Interviewer: What surface of the target does the binder cover?

Designer: The target is the nitrogen regulatory protein P-II from Nitrosotalea, and the site is a largely helical patch with an adjoining stretch of loop. All structures and binding effects here are computed, not measured.

Interviewer: The target sequence is: MVYMIRIDAIVPQNDIRAISEALKKIDVGGITIMKVRGRGKHAGPALHAAKGTETFIPEFSDKYILTVIVDEKDENEVVNIVRNHTKVGKIFMYKLSRAVDIATGAENEKAI

The starting binder, a nanobody, is: EVQLVESGGGLVQAGGSLRLSCVASGITLSDYAWAWYRQPPGNERDWVATILDDEKYYADSVKGRFTVSRDNAKNTLYLQMNSLEPEDTATYYCWDRDDRIWGQGTLVTVSS

Numbering runs sequentially along each chain, with no antibody scheme. What does R97F do in the binder's CDR3 loop?

Designer: The starting design, our first template, has no reliable pose, so R97 has no known partners. The substitution is predicted to be harmful. The pose stays uncertain, leaving no contacts to explain why.

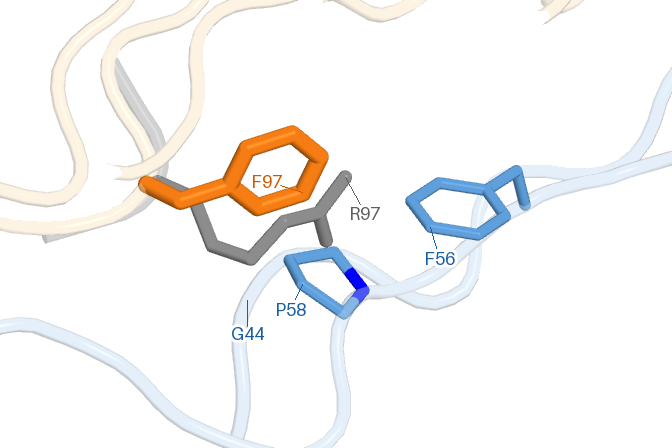
R97F near target G44, F56 and P58, with the old binder laid onto the new pose (old side chain gray, new one orange, target residues blue). These views use one predicted model apiece and draw its polar contacts as dashes; only those that persist from model to model count as bonds in the text.

Interviewer: What about E55S, in CDR2?

Designer: E55 has no identifiable partner either. Predicted binding is weaker with serine. A negative charge is gone, but without a dependable pose I can't say whether that is the cause.

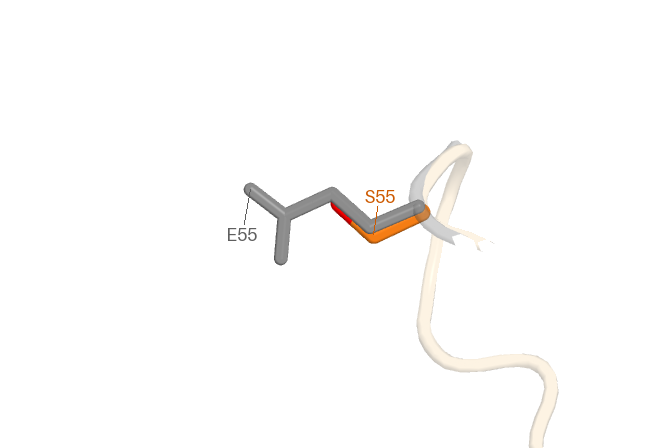
E55S, with the old binder laid onto the new pose and no target residue near enough to draw.

Interviewer: And L52W, in the same loop?

Designer: What L52 touches is unknown in this template. Tryptophan is expected to reduce affinity. Its bulk may be hard to accommodate, though the binder's placement remains unresolved.

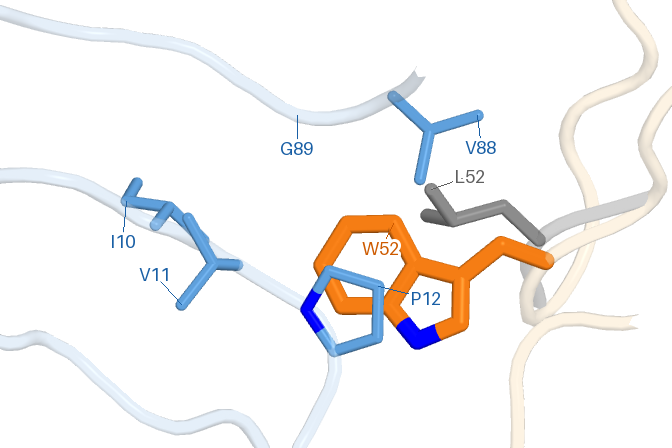
L52W near target I10, V11, P12, V88 and G89, with the old binder laid onto the new pose.

Interviewer: How does Y57F fare?

Designer: Y57, also in CDR2, has no established contacts here. Predicted binding is reduced. Phenylalanine lacks only the hydroxyl, so that group may matter, but no trustworthy pose shows how.

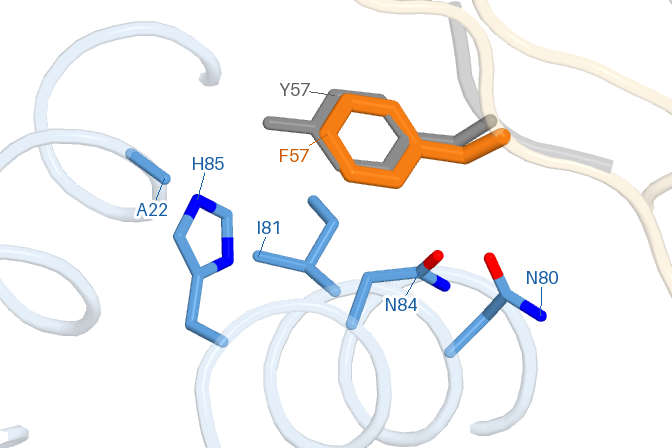
Y57F with target A22, N80, I81, N84 and H85.

Interviewer: What happens with D53T?

Designer: This CDR2 aspartate can't be placed against the target either. Threonine is predicted to be damaging. The model still doesn't settle, so the reason is open.

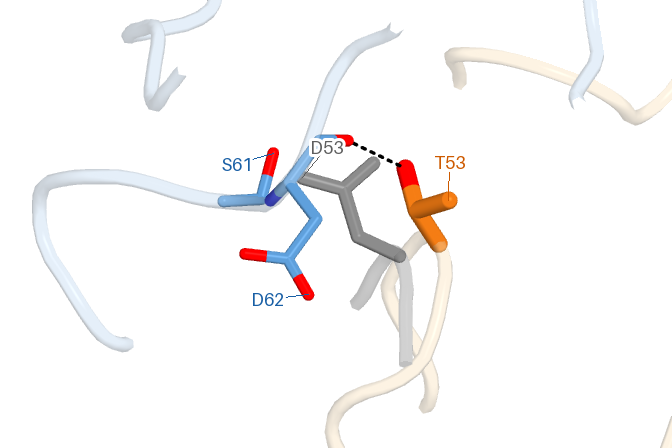
D53T near target S61 and D62, with the old binder laid onto the new pose.

Interviewer: What about Y32R, in CDR1?

Designer: Y32 likewise has no known partner. Arginine is predicted to be advantageous, and this design becomes the template. The binder now has a pose we can interpret, yet R32 makes no consistent contact with the target. The contacts don't explain the gain, which may be indirect.

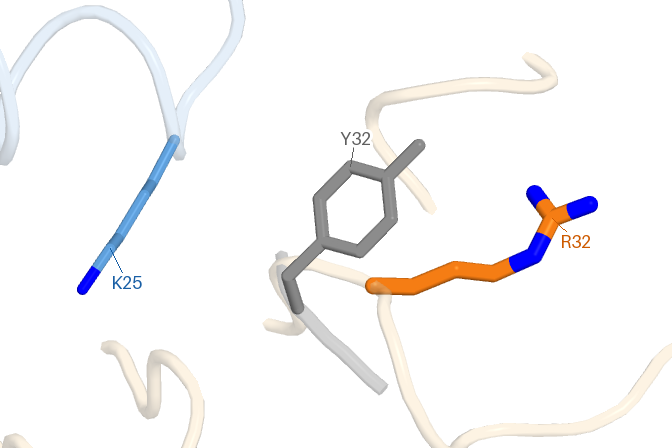
Y32R with target K25.

Interviewer: What does Y57N do on that template?

Designer: Y57 now rests against target I81 and N84 and hydrogen-bonds to H85. With asparagine, predicted binding is much weaker, and the pose becomes unreliable. Asparagine can hydrogen-bond, but it probably lacks the reach and broad face to cover this stretch of helix.

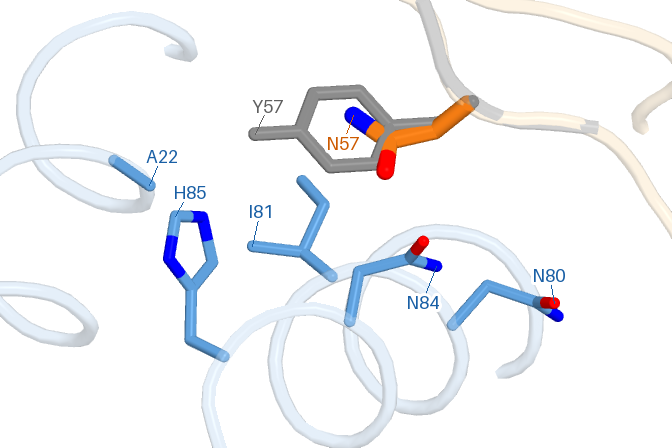
Y57N, laid onto the template's pose, with target A22, N80, I81, N84 and H85.

Interviewer: And R97G?

Designer: R97 forms salt bridges with target D74 and E77, lies against I26 and hydrogen-bonds to that residue's backbone. Glycine is predicted to be severely damaging. No credible pose remains, plausibly because arginine ties together two separate segments of the target, and glycine has no side chain to do so.

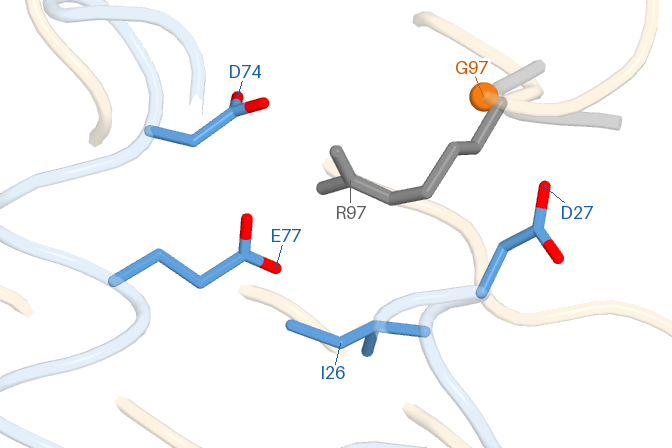
R97G, laid onto the template's pose, with target I26, D27, D74 and E77.

Interviewer: How about D53Q?

Designer: D53 makes a salt bridge with target K25. Predicted binding is essentially unchanged, and the template stays as it is. Glutamine only grazes K25, so that charge pair seems dispensable here, perhaps because water competes well for exposed charges. This leaves the earlier threonine result, on a different template, unexplained.

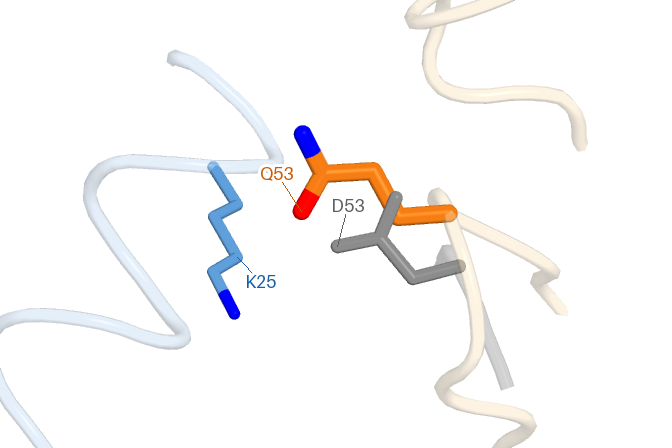
D53Q with target K25.

Interviewer: What comes of R97W?

Designer: It replaces the arginine that links the target's I26 to D74 and E77. Tryptophan is expected to reduce affinity sharply, and the binder no longer has a clear placement. A large ring offers packing surface, but apparently can't stand in for a positive charge beside those acids.

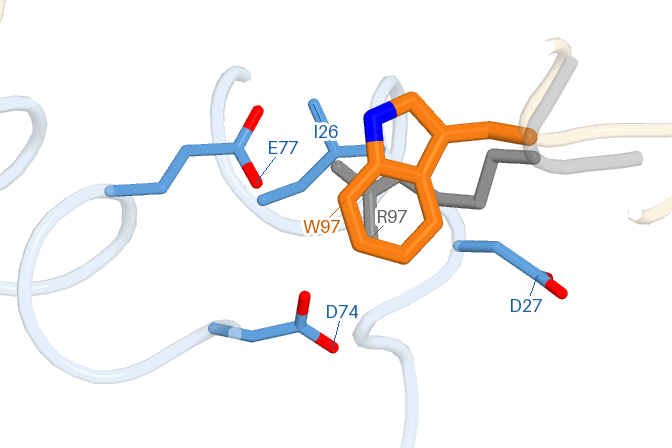
R97W, laid onto the template's pose, with target I26, D27, D74 and E77.

Interviewer: And Y57G?

Designer: That removes the tyrosine lying on target I81 and N84 and bonding to H85. The substitution is predicted to be very harmful, with no dependable pose. Glycine presumably leaves the helix uncovered, and it may also loosen the binder's backbone.

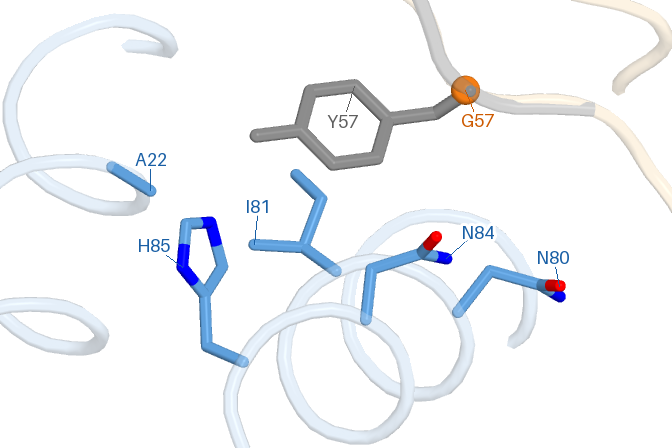
Y57G, laid onto the template's pose, with target A22, N80, I81, N84 and H85.

Interviewer: What does L52V do?

Designer: L52 sits against target K25 and I26. With valine, predicted binding is much stronger, and this design becomes the template, retaining Y32R. V52 touches only K25, but contacts appear elsewhere: binder Y37 packs against target K73, binder D53 against K25, and binder R97 against D27. The shorter side chain may let the whole binder seat more closely, which would also fit the earlier result with bulky tryptophan.

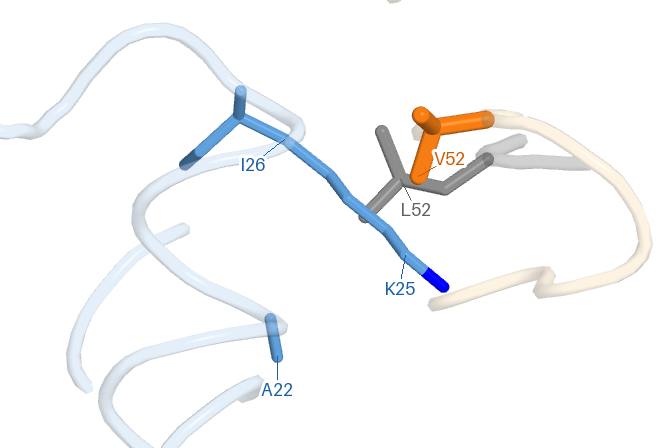
L52V with target A22, K25 and I26.

Interviewer: How does R97S fare in that setting?

Designer: R97 still pairs with target D74 and E77 and bonds to the I26 backbone. It lies against I26 and D27, and also comes near the like charge of K73. Predicted binding is greatly reduced with serine, and the pose is uncertain. Any relief from repulsion seems outweighed by losing arginine's charge and reach.

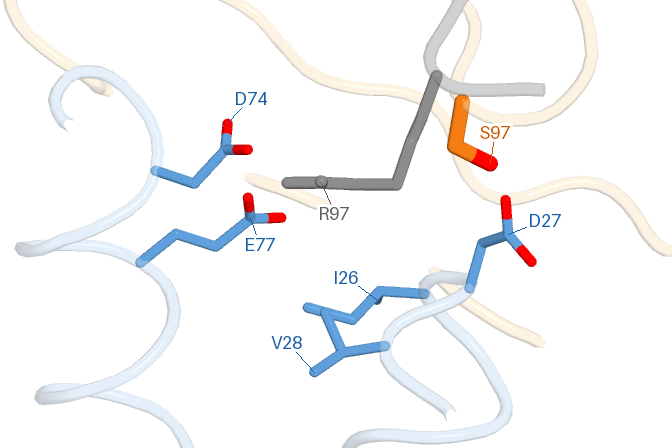
R97S, laid onto the template's pose, with target I26, D27, V28, D74 and E77.

Interviewer: What about its CDR3 neighbour, with D98R?

Designer: Binder D98 sits close to target D27, negative facing negative. Arginine is expected to enhance affinity, and it joins Y32R+L52V in the template. R98 lies against D27 and forms a salt bridge with it, so the gain probably comes from turning repulsion into attraction.

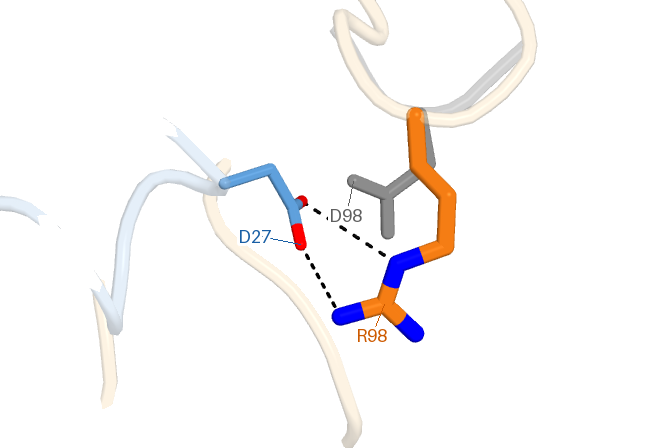
D98R with target D27.

Interviewer: What happens with Y57H?

Designer: Y57 still covers target I81 and N84 and hydrogen-bonds to H85. Predicted binding is weaker with histidine, though the loss is milder than with asparagine or glycine. H57 keeps the I81 contact and hydrogen-bonds to N84, but loses the bond to H85. A ring seems to preserve some packing, while tyrosine's length and hydroxyl may complete the fit, consistent with the phenylalanine result.

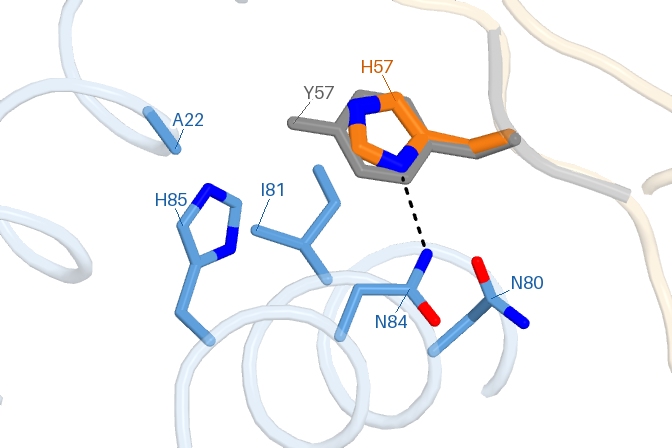
Y57H with target A22, N80, I81, N84 and H85.

Interviewer: And R97L?

Designer: Here R97 rests on target D27, bonds to the I26 backbone and pairs with D74 and E77. Leucine is predicted to be highly damaging, leaving no reliable pose. It could mimic part of arginine's hydrocarbon stem but, like every replacement tried here, it lacks the charged tip that the site appears to need.

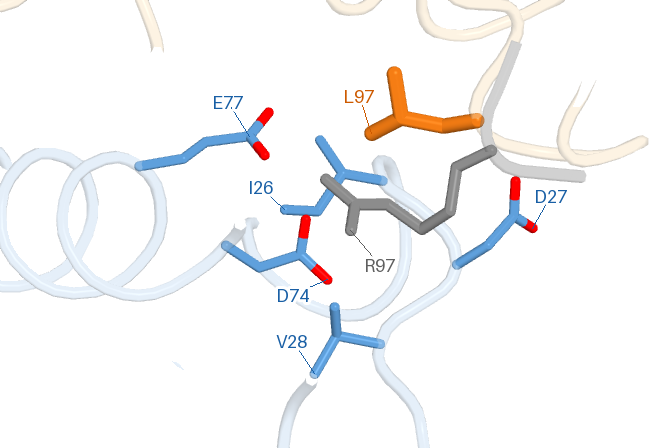
R97L, laid onto the template's pose, with target I26, D27, V28, D74 and E77.

Interviewer: Which design is best overall?

Designer: The one carrying Y32R+L52V+D98R. Its predicted binding is much stronger than the starting design's, although the modelled interface is only moderately certain.

Its sequence is: EVQLVESGGGLVQAGGSLRLSCVASGITLSDRAWAWYRQPPGNERDWVATIVDDEKYYADSVKGRFTVSRDNAKNTLYLQMNSLEPEDTATYYCWDRRDRIWGQGTLVTVSS

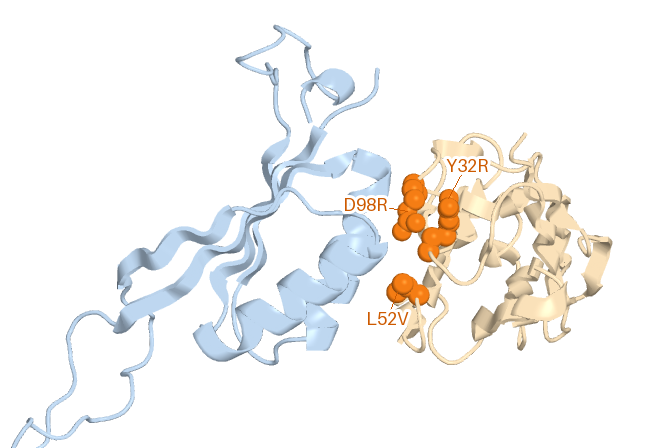
The final complex, with the target pale blue, the binder pale orange and the side chains that differ from the start as orange spheres.

Interviewer: So what does this target want from a binder?

Designer: The predictions favor two anchors. One is arginine at binder position 97, joining the target's D74 and E77 to the I26 backbone. The other is tyrosine at binder position 57, lying on target I81 and N84 and reaching H85. They also favor a compact hydrophobic valine at 52 beside target K25, and a positive side chain at 98 facing target D27. Arginine is preferred to tyrosine at 32, for reasons the contacts don't reveal.

The nanobody's framework contributes to the modelled interface too. Its Y37, W95 and W102, the middle one at the base of CDR3, gather around target K73. Its W47 covers target N76, E77 and N80, and its D60 pairs with target R83. None of those positions is varied, so their importance is untested. Binder D53 and E55 both pair with target K25, though glutamine at 53 is predicted to be tolerated.

The predictions argue against uncharged residues at 97, against shortening the tyrosine at 57 or removing its hydroxyl, against bulk at 52, and against a negative charge at 98 beside the target's D27.